Designing a nanobody against a WYL domain-containing protein

The target, a WYL domain-containing protein from Eubacteriales: MISSEIIKVLSDAIKLRKSVVLKYDRPGDNAKGERIGYPHALYVHTSTNNILFDLFQIQGDSSKPLVAGGDWRQFDVKYVTSIWIKGDIFNVQNGYN

The starting nanobody, numbered sequentially along the chain, as is the target: QVQLVESGGGLVQAGGSLRLSCGASGTINSSYLVGWYRQASGKQRELVASIVLGWLEFYADSVKGRFTISRDNAKNTVYLQMNSLKPEDTAVYYCKAGNVNVKDAEDYWGQGTQVTVSS

In silico complex, binder last:
Amino acid sequence: MISSEIIKVLSDAIKLRKSVVLKYDRPGDNAKGERIGYPHALYVHTSTNNILFDLFQIQGDSSKPLVAGGDWRQFDVKYVTSIWIKGDIFNVQNGYN
Amino acid sequence: QVQLVESGGGLVQAGGSLRLSCGASGTINSSYLVGWYRQASGKQRELVASIVLGWLEFYADSVKGRFTISRDNAKNTVYLQMNSLKPEDTAVYYCKAGNVNVKDAEDYWGQGTQVTVSS
């Protein structure tokens, strides 16, 4: 996925209060599996063009073990390789096969 | 190869309004993150507002509710509407653009426009 698509999914998930499933591939990070959580904020880093988001991660891969019930994680959109809304409501709206 | 030119700066009294424009010589599509930054004398440059996808807006806490960023695709121009201006808004305002879909994309900067808010 390209970053503009990822930003749109994040924006929709925050607005709709939906969880997401994402993969994150930052150089030097070994936790490349799926992560599940609720995105809460999307913002621009004050000194760069990096677009960051805050996820309350409840399940999935993590470089540090998650605490029971979940943990806050910050991600840089440019290292997200895939993201989709759990429960895929835009496919229901498109309604046909 | 995008060149950015800011305009609309000037001297204004506190409580007044200005509208800054950032015109682009090359095509800036919705995948460009376009931001307004400001640098007051003796301070570091800080992000004021950004727009991406043509509608997704970000604001510094210090300007929320007073400043509005917008984009006119037909004019290839990004605007910063600044209302309820305060002396602490005095700075050189810069426009910056970068393509979010290009890894390590080159950032383009304008030369800046001075905004001075008198009390």

All structures here were computed, and every statement about binding rests on a prediction rather than a measurement.

1. S50R/L53Y/N101H was predicted to bind far more weakly than the starting design. In CDR2, S50 had grazed target V44 and L53 had rested against target S4, I7 and K8. In CDR3, N101 had hydrogen-bonded to target S4 and the backbone of S3 and S4. The mutant could not be placed reliably, so crowding by the larger side chains was only a possible explanation.

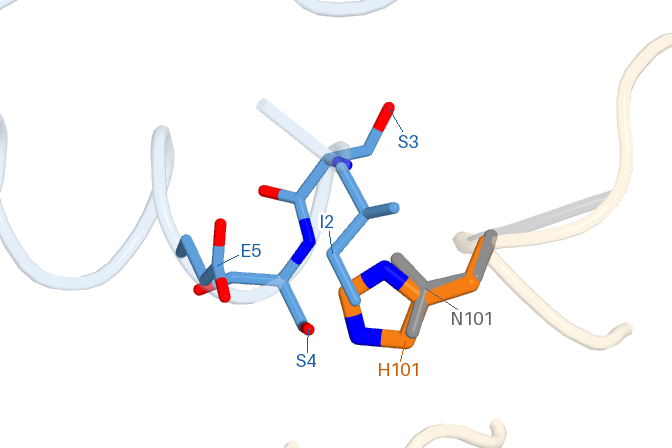
N101H overlaid on the earlier pose near target I2, S3 and S4, with the old side chain gray, the new one orange and target residues blue. Here and below, any dashes link polar atoms that lie close in one sampled model; the text follows the consensus of the predictions, so the two can differ.

2. L56V/F58S/V100A underperformed the starting design in silico. Binder L56 and F58, in CDR2, had covered the target's L42–V44 strand, while V100, in CDR3, had met helical residues S3, S4 and I7. No dependable pose emerged, but shrinking all three plausibly removed too much nonpolar surface.

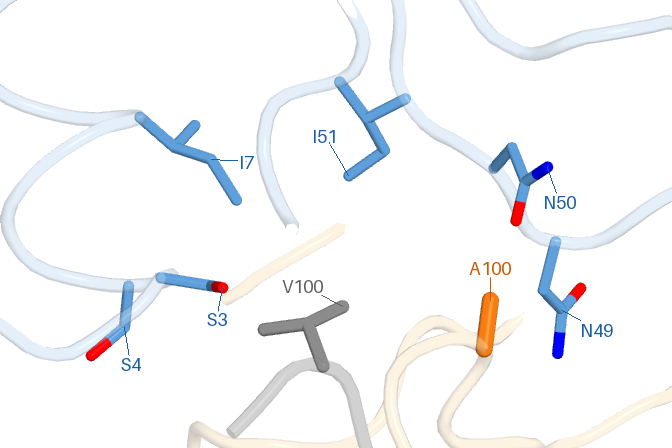
V100A overlaid on the earlier pose, with target S3, S4, I7 and I51.

3. For L33F/S50Y/G98Q, predicted affinity fell steeply. Binder L33, in CDR1, had nestled against target V44, N49 and I51, with S50 just reaching V44 and CDR3's G98 just reaching N49. This patch may have lacked room for the added bulk, although the pose was too uncertain to tell.

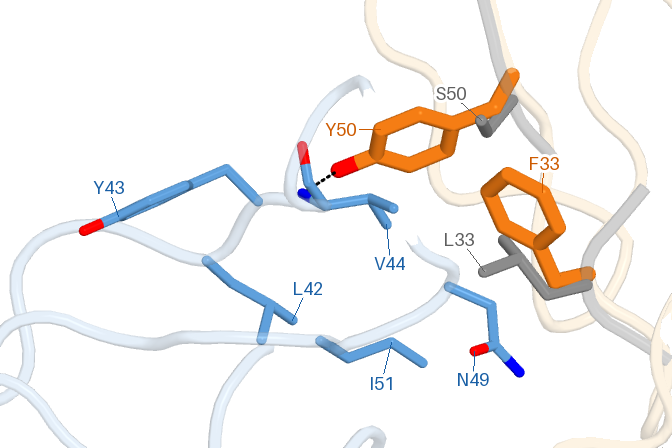
L33F and S50Y with target V44, N49 and I51.

4. L33G/L53Y/F58L/A97L was expected to hurt badly, and the starting design remained the current lead. The swaps removed the side chain facing target I51, put a ring against the target helix, trimmed the cover over target L42–V44 and enlarged a CDR3 residue with no lasting target contact. Without a reliable model, none could be singled out.

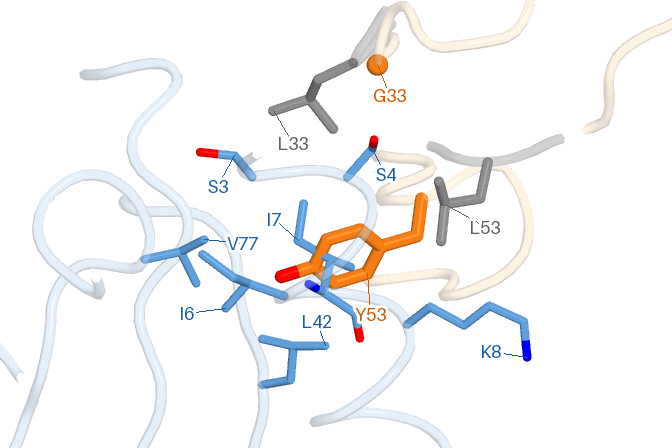
L53Y and L33G overlaid on the earlier pose, with target S4, I7, K8 and L42.

5. L33Q/F58A/D107A was predicted to bind far more tightly and became the current lead. Q33 kept leucine's contact with target I51 and added hydrogen bonds to target N49, including its backbone. A58 retained only target V44, and A107, in CDR3, gave up the aspartate's bond to N49. The pose shifted: framework L47 moved from target V44 to N49, binder S50 hydrogen-bonded to N49, and binder V52 met target I51. Meanwhile, binder L53 lost target K8 and binder K96 lost N49. Glutamine's amide suits an asparagine partner, and the smaller A58 may have permitted the shift, but the swaps were not tested separately.

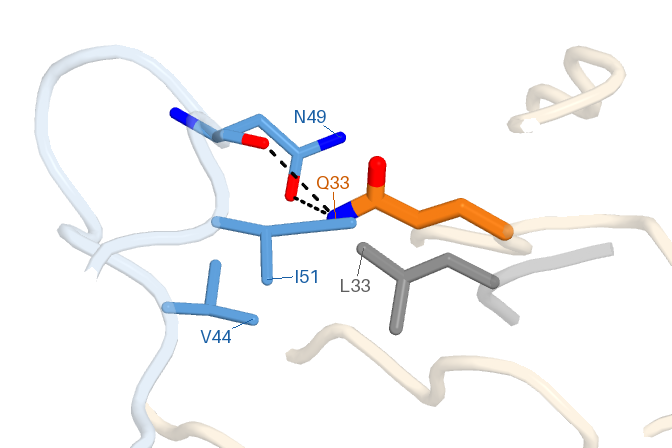
L33Q with target V44, N49 and I51.

6. S50A/L53M/Y59F/N101R was predicted to be very harmful relative to the new lead. Alanine removed the hydroxyl that bonded to target N49, and arginine replaced the compact amide at target S3 and S4. Either could have mattered more than the conservative swaps facing the target's helix (L53M) and T46 (Y59F), though no trustworthy pose was available to check.

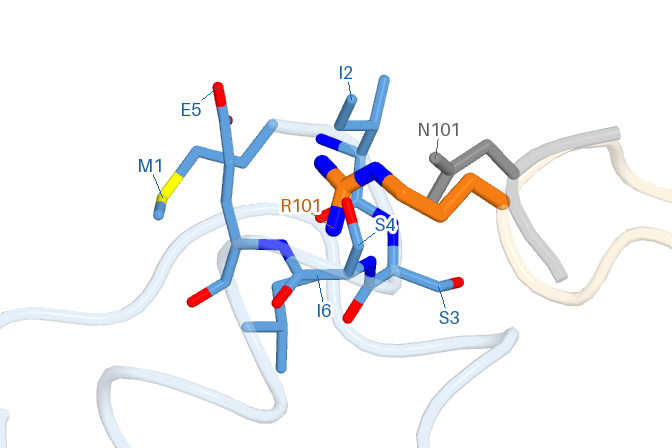
N101R overlaid on the earlier pose, with target I2, S3 and S4.

7. Predicted affinity dropped sharply with Q33M/V52W/W55H/A58K. Methionine could not reproduce Q33's hydrogen bonds to target N49, and histidine offered less surface than CDR2's W55 had laid against target I7 and S11. W52 and K58 brought bulk beside target I51 and charge beside target V44, respectively. Any of these might explain why the mutant found no convincing placement.

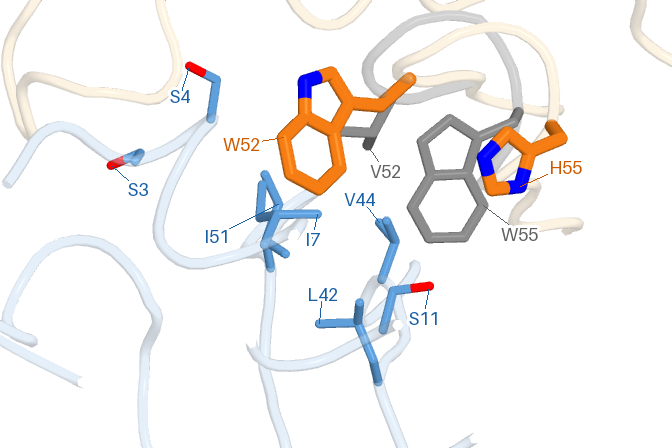
V52W and W55H overlaid on the earlier pose, with target I7, S11 and I51.

8. V100I outperformed the current lead in silico and replaced it. Binder residue 100 kept its backbone hydrogen bond and side-chain contact with target S3 and now also reached S4, while binder L56 picked up target V44. Since this swap stood alone, the gain belonged to it. Isoleucine probably filled a little more space while preserving valine's branching next to the backbone.

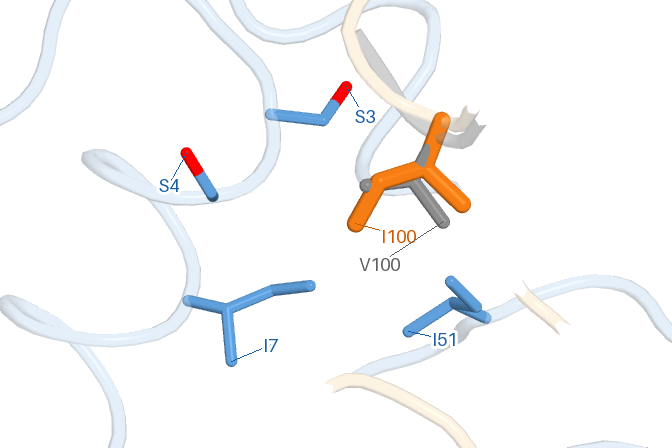
V100I with target S3, S4, I7 and I51.

9. Y59F was predicted to be harmless, with essentially no change, and was not carried forward. Either ring at this CDR2 position only brushed target T46, suggesting that the hydroxyl contributed little.

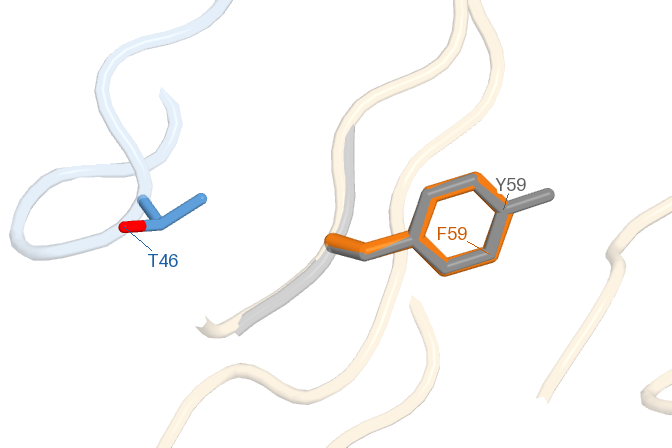
Y59F with target T46.

10. Q33I/G54D/N101D was predicted to bind more weakly than the current lead. I33 lay against target V44, N49 and I51 but lacked glutamine's hydrogen bonds. D101 preserved the bonds to target S3 and S4, binder I100 gained target I51, and CDR2 position 54 stayed clear of the target. The lost bonds to N49 were the likeliest cause, though an aspartate in place of the flexible G54 could also have strained the loop.

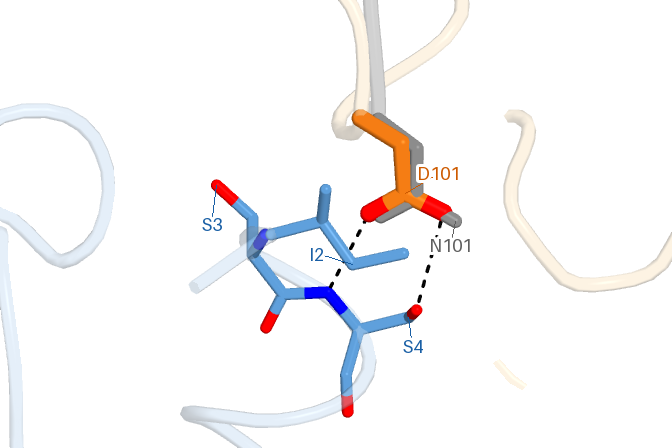
N101D with target I2, S3 and S4.

11. L56I underperformed in silico and was dropped. The isoleucine held on to target L42 but traded V44 for Y43, and the neighboring binder W55 lost target I7. The two side chains are isomers, so shape rather than hydrophobicity seemed to matter here.

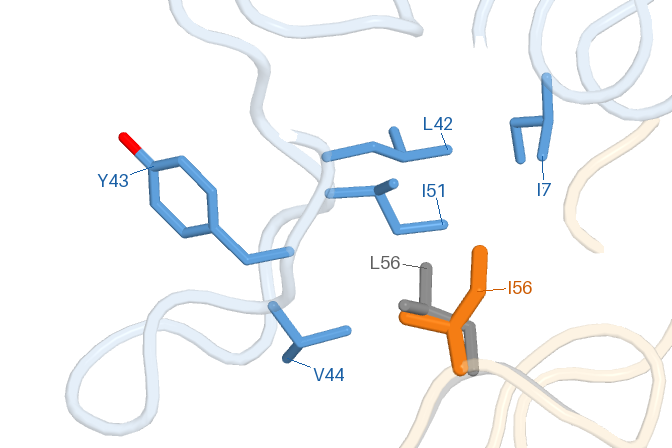
L56I with target I7, L42, Y43 and V44.

12. With N29S/L53M/G98R/N101D, predicted affinity rose, and this mutant became the current lead. M53 kept target S4 and I7 and extended to K8. D101 retained the hydrogen bonds to target S3 and S4 and fitted more closely against S4. A carboxylate suits the start of a helix, where backbone NH groups lack partners. Neither S29, in CDR1, nor R98 made a persistent target contact. Elsewhere, binder Q33, W55 and I100 gained contact with target N49, L42 and I51, respectively, while binder V52 loosened from I51 and I100 left S4. L53M and N101D had each appeared in a losing mutant, so neither could be credited alone.

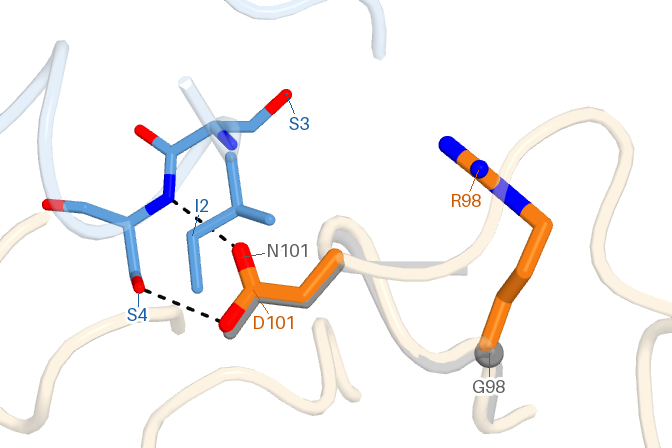
N101D and G98R with target I2, S3 and S4.

13. S31Y/Q33R/V52I/M53F was expected to hurt severely. Y31, in CDR1, gained target S4 and I52 regained target I51, but F53 lost target K8. R33 kept only a bond to the backbone of target N49, from which binder L47 and S50 also disengaged, and binder I100 lost its bond to target S3. The added nonpolar contacts apparently could not repay the damage at these polar sites.

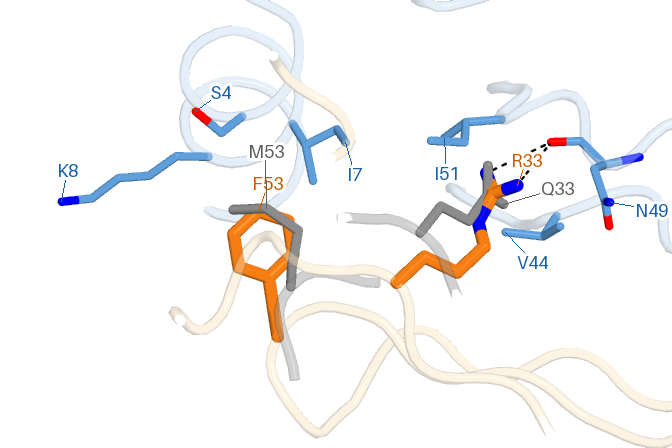
Q33R and M53F with target S4, I7, K8, N49 and I51.

14. V52R/M53E/W55D/L56W was predicted to bind much more weakly. Binder M53, W55 and L56 had formed a nonpolar face over target I7, L42 and V44, with V52 near target I51. Three new charges and a bulkier ring probably suited that surface poorly, even with target K8 nearby, but no credible pose was obtained.

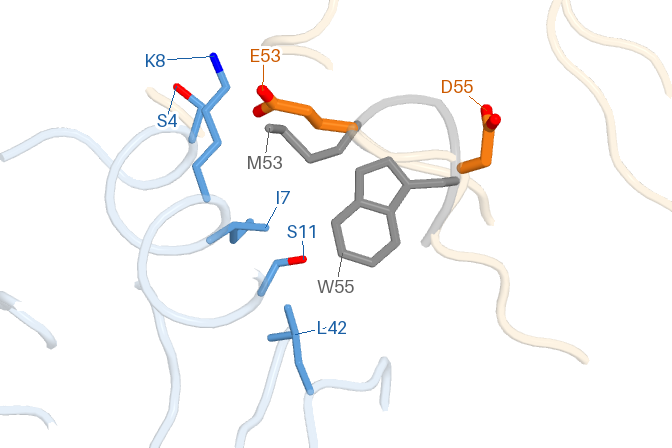
M53E and W55D overlaid on the earlier pose, with target I7, K8, S11 and L42.

15. S50R/Y59L/I100L/D101N fell far short of the current lead in silico. Arginine replaced the small serine bonded to target N49, and leucines altered the shapes beside target T46 and S3. Because N101 had served well in earlier leads, S50R and I100L were stronger suspects, although the pose was unresolved.

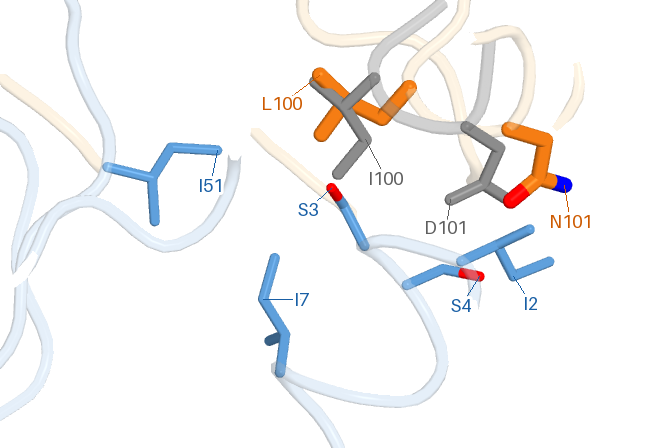
D101N and I100L overlaid on the earlier pose, with target I2, S3, S4 and I51.

16. M53F/Y59E/I100L was predicted to be strongly harmful. F53 again missed target K8, while E59 stayed marginal at target T46. L100 lost target I51 and moved its backbone hydrogen bonding from target S3 to S4, and binder D101 lost target I2 and the S3 backbone. Binder Y37 gained a bond to target N49 as Q33 loosened against it. The grip on the start of the helix seemed to have slipped, perhaps because leucine branches differently.

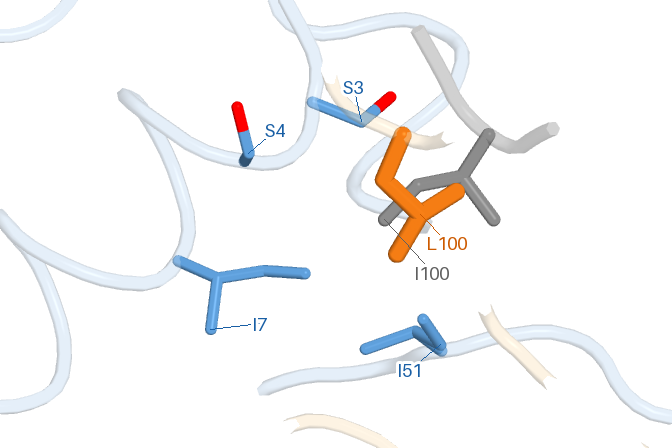
I100L with target S3, S4, I7 and I51.

17. L56I/Y59F/D101Y brought a large fall in predicted affinity. On an earlier lead, L56I alone had been unfavorable and Y59F neutral. Tyrosine additionally put a large ring where binder D101 had bonded to target S3 and S4, a plausible further cost, though no firm pose supported that reading.

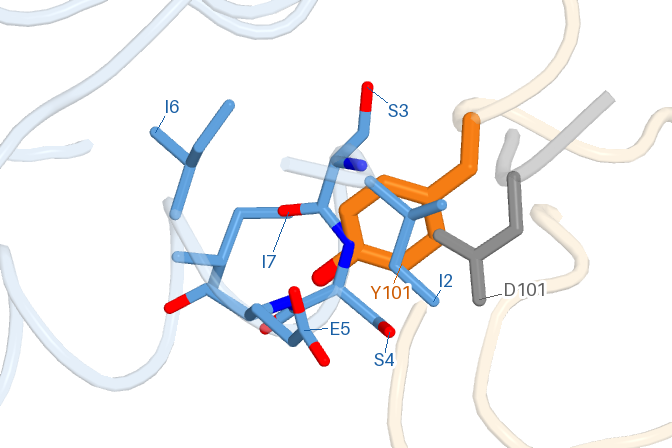
D101Y overlaid on the earlier pose, with target I2, S3 and S4.

The best design overall was mutant 12, carrying N29S/L33Q/L53M/F58A/G98R/V100I/N101D/D107A. It had a confidently modelled interface and was predicted to bind far more tightly than the starting nanobody.

Its sequence: QVQLVESGGGLVQAGGSLRLSCGASGTISSSYQVGWYRQASGKQRELVASIVMGWLEAYADSVKGRFTISRDNAKNTVYLQMNSLKPEDTAVYYCKARNIDVKDAEAYWGQGTQVTVSS

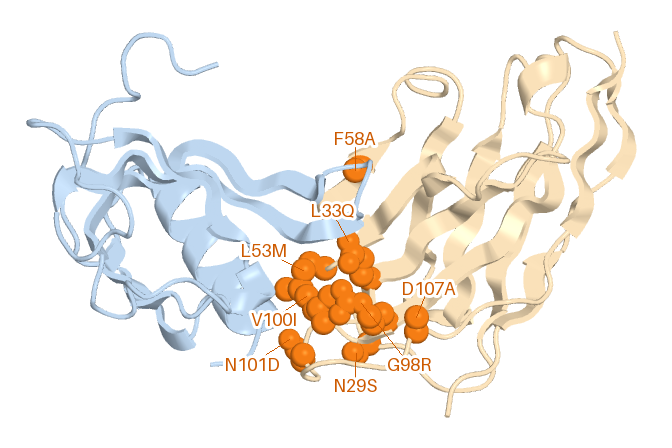
The whole final complex, with the target pale blue, the binder pale orange and side chains that differ from the start as orange spheres.

The predictions favored two polar anchors with a nonpolar patch between them. At target N49, they favored glutamine at binder position 33 and a small hydroxyl at 50, backed by framework L47. At target S3 and S4, they favored isoleucine at binder 100 and a compact hydrogen-bond acceptor, aspartate or asparagine, at 101. In between, the preferred binder residues were methionine or leucine at 53 against target I7, tryptophan at 55 beside target I7 and S11, and leucine at 56 over target L42 and V44, with alanine sufficient at 58.

The predictions argued directly against isoleucine at binder 56. Less certainly, because the swaps came in groups, they disfavored losing the amide at 33, bulk at 50 or 101, aromatic rings at 53, leucine at 100 and charges across the nonpolar face of CDR2.